Interviewer: The target is a bacterial protein containing a bacteriophage CI repressor helix-turn-helix domain.

Target sequence: MPRKYSDINEIARRIIALSALYPTNRAFLDKCGITNHSLITDLKKRRIKNPGADILVKVVKGSGCSGSWLLTGHGNMFDKATTYIEEEVGVSYIMIKETSNLIDEFEKRIESDDCELTDDLQLKISKLMVKILERRMAKELQ

Starting minibinder: SIILEVLRHMKRAVRVAKENGPPSDYEAILLHAFLNFMEHHGLEVTPEDEEEAREIFREVAKKLQ

Designer: All structures and binding outcomes here are computed predictions rather than measurements.

Interviewer: The first trial changes binder Val6 to Pro, Leu7 to Phe and His40 to Asn. What happens?

Designer: Val6 touches target Met129, Leu7 meets target Gln122 and Ile125, and His40 lies against target Pro23 and Ala27. Predicted affinity is far lower. The variant cannot be placed reliably, perhaps because proline disrupts the first helix.

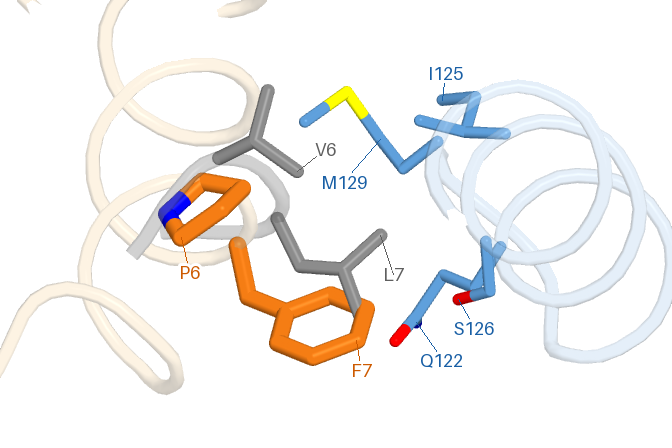
Binder Val6 to Pro and Leu7 to Phe, overlaid on the earlier pose, with old side chains gray, new ones orange and target Gln122, Ile125 and Met129 blue. Dashes in these pictures mark polar contacts in a single prediction; the text follows the consensus of the predictions, so the two can differ.

Interviewer: What about Glu44 to Ser, Glu50 to Lys and Leu64 to Phe?

Designer: Glu44 pairs with target Lys139, Glu50 has no steady partner, and Leu64 touches target Glu116. Predicted affinity is essentially unchanged, so the start remains the baseline. Phe64 keeps its contact, while Ser44 gives up a salt bridge that appears dispensable here.

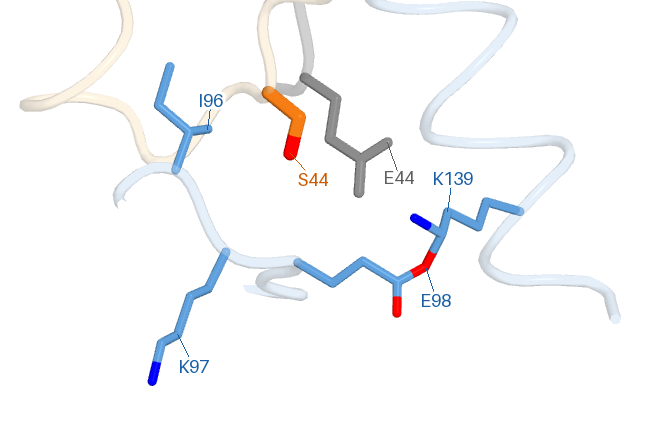
Binder Glu44 to Ser, with target Lys97 and Lys139.

Interviewer: And Ile3 to Thr, Asn20 to Phe, Ser24 to Asp and His40 to Phe?

Designer: Asn20 hydrogen-bonds to target Arg13 and touches Met77. Ile3 meets target Ser126, Ser24 grazes target Asn76, and His40 rests on target Pro23 and Ala27. This set is predicted to boost binding greatly, and all four substitutions enter the baseline. Phe20 nestles among target Arg13, Arg14, Ala17 and Trp69, while the others keep their partners. A ring plausibly suits the tryptophan, alanine and nonpolar arginine stems there, though its contribution is not isolated.

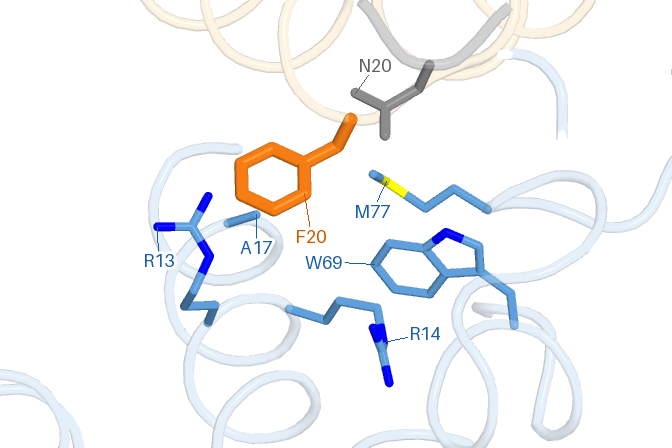
Binder Asn20 to Phe, with target Arg13, Arg14, Ala17 and Trp69.

Interviewer: From there, how do Leu7 to Glu, Pro23 to Gln and Glu39 to Ser fare?

Designer: Leu7 contacts target Gln122 and Ile125, binder Pro23 lacks a steady partner, and Glu39 pairs with target Lys31. The trial is predicted to impair binding severely. Glu7 trades its packing for a hydrogen bond to target Ser126, and Ser39 loses the salt bridge. Charge probably suits the nonpolar surroundings of position 7 poorly.

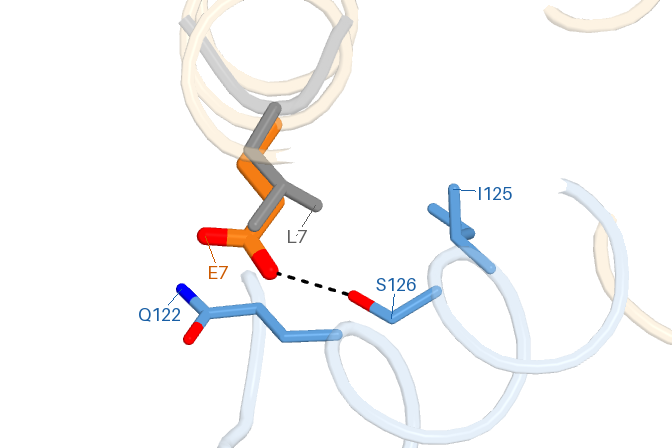
Binder Leu7 to Glu, with target Gln122, Ile125 and Ser126.

Interviewer: Next are Leu7 to Tyr, Pro22 to Ser and Asp49 to Trp.

Designer: Leu7 sits against target Gln122 and Ile125, and Pro22 skims target Gly75 and Asn76. Asp49 touches target Leu128 and Ile132 and pairs with Arg135. Predicted affinity is much lower. The binder shifts, Tyr7 leaves target Ile125 for Thr118, Ser22 hydrogen-bonds to target Asn76, and Trp49 loses the salt bridge. Both rings may be too bulky.

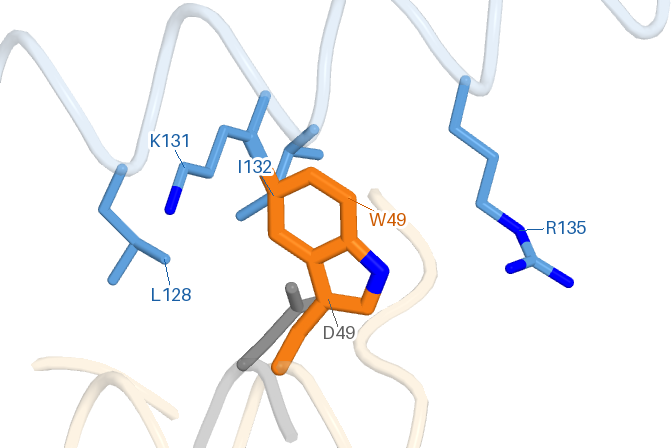
Binder Asp49 to Trp, with target Leu128, Ile132 and Arg135.

Interviewer: What of Phe20 to Asp, Phe40 to Tyr, Asp49 to Glu and Glu52 to Leu?

Designer: Phe20 occupies the pocket by target Trp69, Phe40 covers target Pro23 and Ala27, and the acids pair with target Arg135 and Lys131, respectively. These changes are predicted to diminish binding sharply. Tyr40 and Glu49 keep their partners, but Leu52 loses its bridge. Asp20 pairs with target Arg13, which seems a poor exchange for the ring's packing.

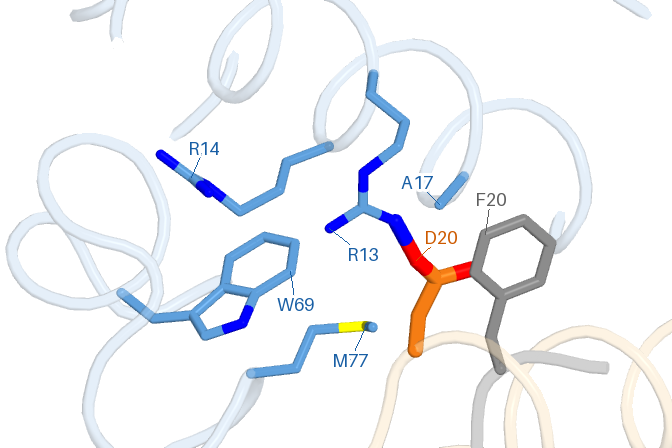
Binder Phe20 to Asp, with target Arg13, Ala17 and Trp69.

Interviewer: Then Glu19 to Trp, Asn36 to Phe, Glu39 to Tyr and Phe40 to Ile?

Designer: The glutamates pair with target Arg13 and Lys31, respectively, Asn36 hydrogen-bonds to the target's Leu21 backbone, and Phe40 meets target Pro23 and Ala27. Predicted affinity comes out far lower. The pose moves and Trp19 reaches target Leu102 and Phe106, but that packing apparently cannot replace the lost polar links.

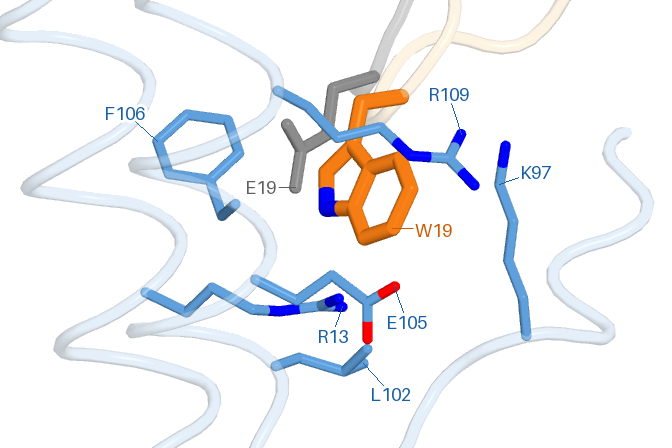
Binder Glu19 to Trp, with target Arg13, Leu102 and Phe106.

Interviewer: How about Ile2 to Val, Gly42 to Glu and Asp49 to Phe?

Designer: Ile2 touches target Leu133, Gly42 brushes target Arg136, and Asp49 bridges to target Arg135. The combination is predicted to impair binding heavily. The binder shifts, and none of the new residues holds a steady contact. Losing the bridge or the loop's flexible glycine could be responsible.

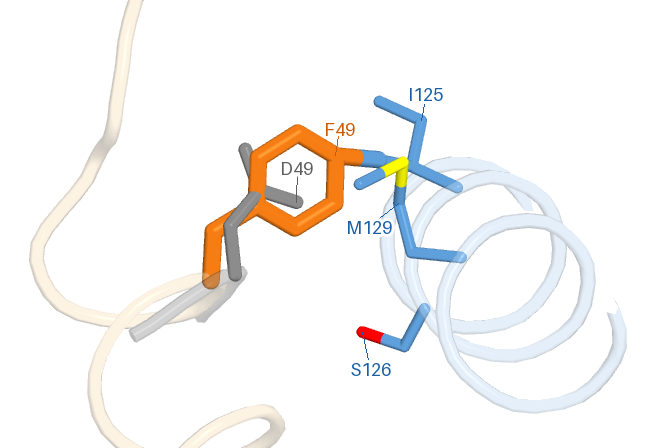
Binder Asp49 to Phe, with the old binder overlaid on the new pose beside target Ile125, Ser126 and Met129.

Interviewer: And Leu7 to Phe, Pro23 to Ser, Glu52 to Lys and Ile56 to Glu?

Designer: Leu7 and Ile56 both touch target Ile125, binder Pro23 has no steady contact, and Glu52 pairs with target Lys131. Predicted affinity is again much lower. In a shifted pose, Phe7 adds target Leu117, while Glu56 pairs with target Lys124 but leaves Ile125. Lys52 loses the bridge and may repel its former partner.

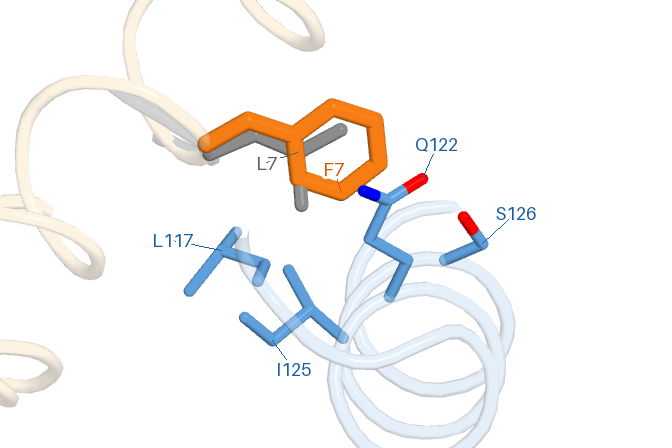
Binder Leu7 to Phe, with target Leu117, Gln122 and Ile125.

Interviewer: What follows from Asp25 to Asn, Ala28 to Glu and Lys63 to Gln?

Designer: Asp25 hydrogen-bonds to the target's Met77 backbone, Ala28 grazes target Phe78, and Lys63 pairs with target Asp120 and touches Leu121. Together they are predicted to improve binding, and all three join the baseline. Asn25 bonds to the backbones of target Met77 and Phe78, Glu28 remains marginal, and Gln63 keeps only the packing. An amide can both donate and accept hydrogen bonds, which may explain the gain, although the substitutions are not separated.

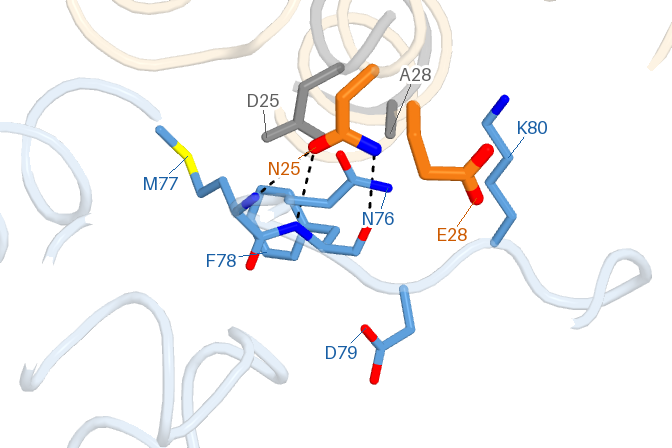
Binder Asp25 to Asn and Ala28 to Glu, with target Met77, Phe78 and Asp79.

Interviewer: On that baseline, what do Thr3 to Leu, Phe20 to Leu and Asn25 to Asp do?

Designer: Thr3 touches target Ser126, Phe20's pocket now includes target Met77 and Phe106, and Asn25 holds the target backbone. Predicted affinity is lower. Leu3 moves to target Met129 and Val130, Leu20 misses target Arg13, Arg14 and Trp69, and Asp25 drops the bond to target Phe78. Leucine may fill the pocket less well.

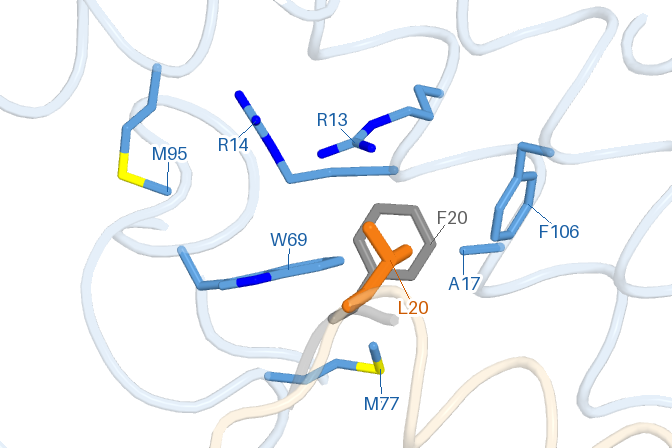
Binder Phe20 to Leu, with target Ala17, Trp69 and Phe106.

Interviewer: Consider Phe20 to Asp, Asn25 to Ala, Phe40 to Tyr and Glu52 to Leu.

Designer: In order, the originals engage the target's Trp69 pocket, Met77 and Phe78 backbone, Pro23 and Ala27 patch, and Lys131. The set is predicted to diminish binding. Tyr40 keeps its contacts and Asp20 pairs with target Arg13, probably too little to offset reduced pocket packing and the polar links lost at 25 and 52.

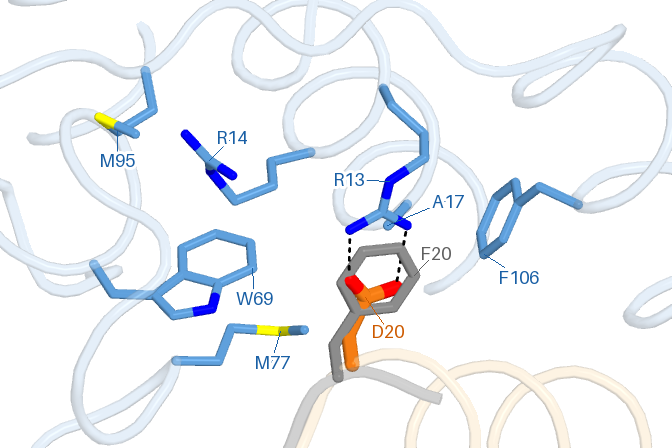
Binder Phe20 to Asp, with target Arg13, Trp69 and Met77.

Interviewer: What about Arg8 to Trp, Glu19 to Ala, Ala33 to Val and Glu52 to Gln?

Designer: Arg8 has no steady partner, Glu19 pairs with target Arg13 and Arg109, Ala33 touches target Leu21, and Glu52 pairs with target Lys131. The result is far lower predicted affinity. Trp8 finds no partner and those salt bridges vanish, although Gln52 hydrogen-bonds to the lysine. Lost charge pairing is a likely cause, and Val33 may crowd target Leu21.

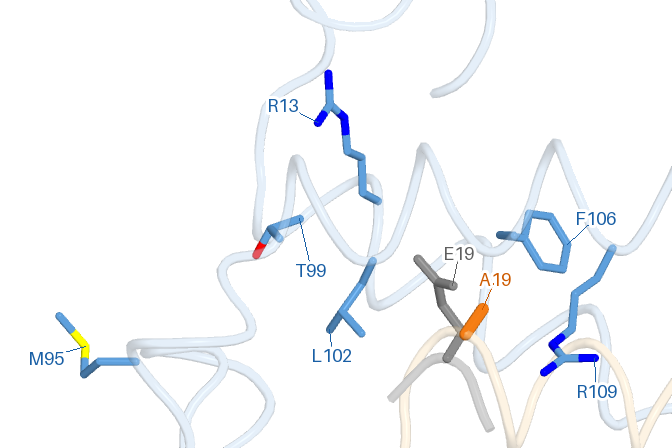
Binder Glu19 to Ala, with target Arg13, Phe106 and Arg109.

Interviewer: And Arg8 to Tyr, Asn25 to Arg, Phe40 to Tyr and Glu52 to Ile?

Designer: Arg8 is unengaged, Asn25 bonds to target Met77 and Phe78, Phe40 covers target Pro23 and Ala27, and Glu52 bridges to target Lys131. This trial is predicted to impair binding. Tyr8 gains a hydrogen bond to target Glu111, but Arg25 and Ile52 lose polar links that presumably matter more.

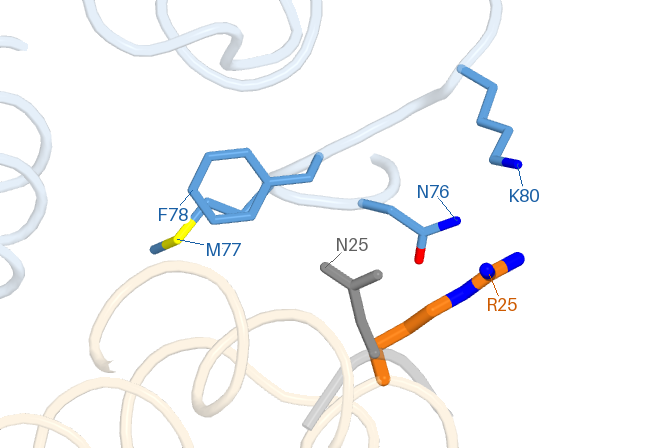
Binder Asn25 to Arg, with target Asn76, Met77 and Phe78.

Interviewer: How do Phe20 to Trp, Glu39 to Trp and Val60 to Met compare?

Designer: Phe20 fills its pocket, Glu39 pairs with target Lys31, and Val60 touches target Leu117 and Leu121. Predicted affinity is lower than the baseline's. Met60 keeps its partners, Trp20 keeps all but target Phe106, and Trp39 replaces the salt bridge with packing. Either loss could contribute.

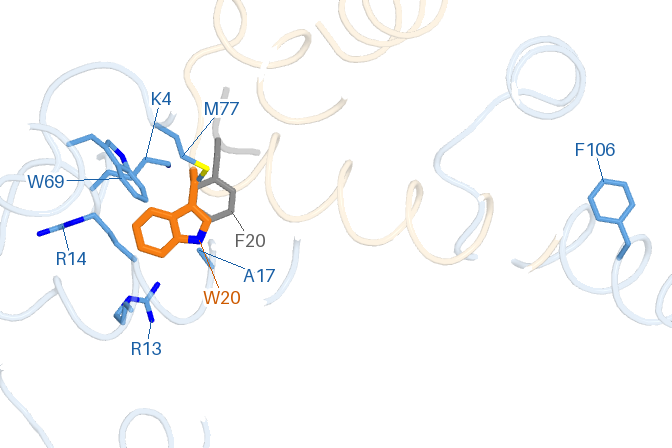
Binder Phe20 to Trp, with target Arg14, Trp69 and Phe106.

Interviewer: Next come Ile2 to Tyr, Val6 to Gln, Lys11 to Glu and Pro22 to Ala.

Designer: Ile2 and Val6 share target Met129, Lys11 meets target Leu117, and Pro22 touches target Asn76 and Tyr93. These substitutions are predicted to diminish binding greatly. No dependable arrangement emerges, so disrupted nonpolar packing along the first helix is only a guess.

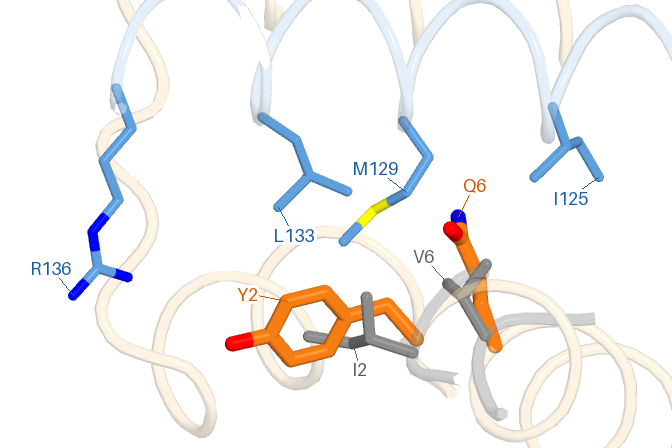
Binder Ile2 to Tyr and Val6 to Gln, overlaid on the earlier pose beside target Met129 and Leu133.

Interviewer: What of Lys18 to His, Glu28 to Asn, Ala33 to Lys and Asn36 to Tyr?

Designer: Lys18 pairs with target Glu116, and Glu28 skims target Phe78 and Asp79. Ala33 touches target Leu21, whose backbone bonds to binder Asn36. Predicted affinity is much lower. His18 swaps the salt bridge for a hydrogen bond, and Lys33 takes over the backbone bond. Binder His9 loses target Leu21, suggesting that the larger residues crowd this spot.

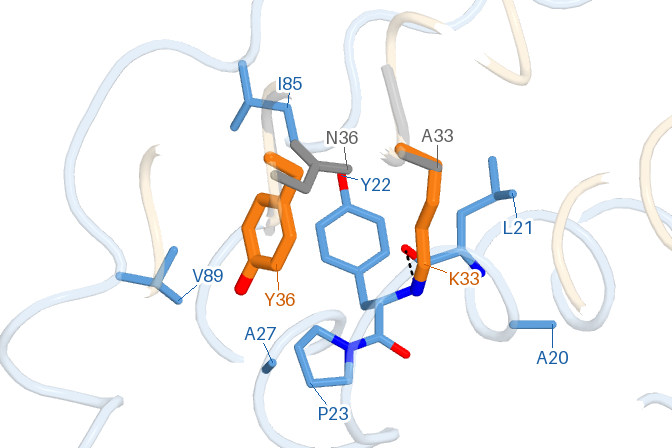
Binder Asn36 to Tyr and Ala33 to Lys, with target Leu21, Tyr22 and Pro23.

Interviewer: Then Glu28 to Leu, His41 to Arg and Glu44 to Ile?

Designer: Glu28 and His41 only brush the target, while Glu44 pairs with target Lys139. The set is predicted to impair binding strongly. Leu28 reaches target Lys80, Arg41 stays marginal, and Ile44 loses the bridge. Since the Ser44 variant tolerates that loss, the contacts offer no clear explanation.

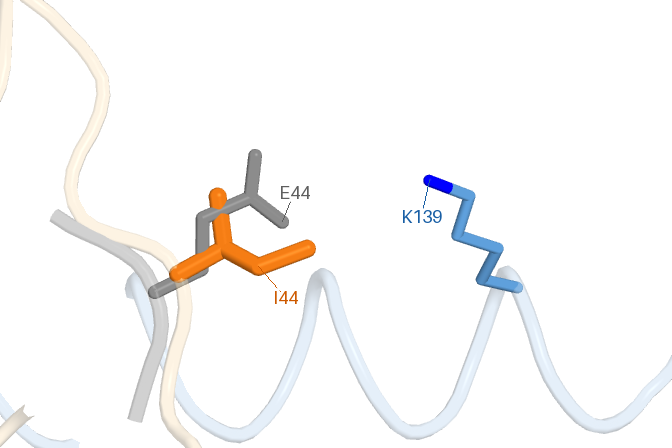
Binder Glu44 to Ile, with target Lys139.

Interviewer: And Leu7 to Val, Phe20 to Met and Asn25 to Lys?

Designer: Leu7 touches target Gln122 and Ile125, Phe20 occupies its pocket, and Asn25 holds the target backbone. Predicted affinity is lower. Val7 no longer reaches target Ile125, Met20 misses target Arg13, and Lys25 loses the backbone bonds. These losses probably add up.

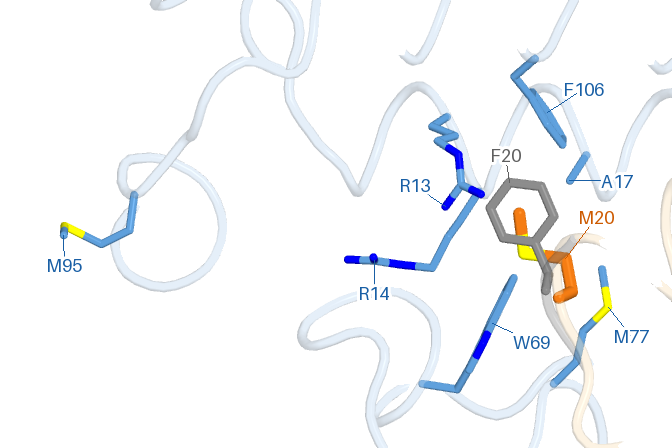
Binder Phe20 to Met, with target Arg13, Trp69 and Phe106.

Interviewer: Which design is best overall?

Designer: It is the baseline carrying Ile3 to Thr, Asn20 to Phe, Ser24 to Asp, Asp25 to Asn, Ala28 to Glu, His40 to Phe and Lys63 to Gln. Its predicted affinity is far higher than the start's, and its interface is modelled confidently.

Final sequence: SITLEVLRHMKRAVRVAKEFGPPDNYEEILLHAFLNFMEFHGLEVTPEDEEEAREIFREVAKQLQ

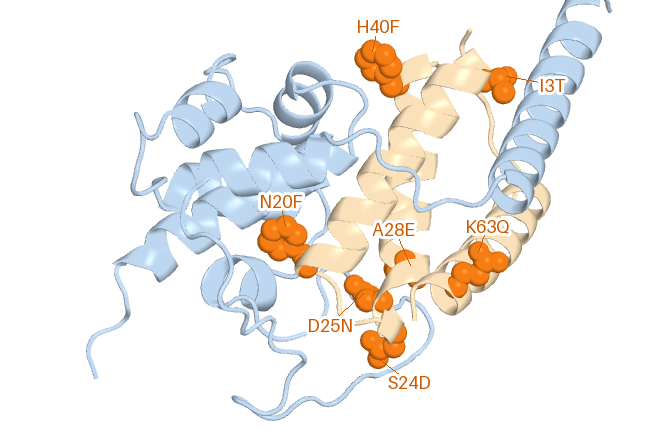
The whole final complex, with the target pale blue, the binder pale orange and side chains differing from the start as orange spheres.

Interviewer: What does this target want from a binder?

Designer: The substitutions come in groups, so individual preferences are inferences. The predictions favor Phe20 in the pocket around target Ala17 and Trp69, Asn25 against the target's Met77 and Phe78 backbone, and Phe40 over target Pro23 and Ala27. They also favor aliphatic residues at binder positions 2, 6, 7 and 56 along target Ile125, Met129 and Leu133, with small Ala33 and hydrogen-bonding Asn36 beside target Leu21. Acids at binder positions 19, 39, 49 and 52 complement target Arg13, Lys31, Arg135 and Lys131, respectively.

The predictions disfavor removing those charges, replacing Leu7, Phe20 or Asn25, enlarging Ala33, and putting proline inside the first helix.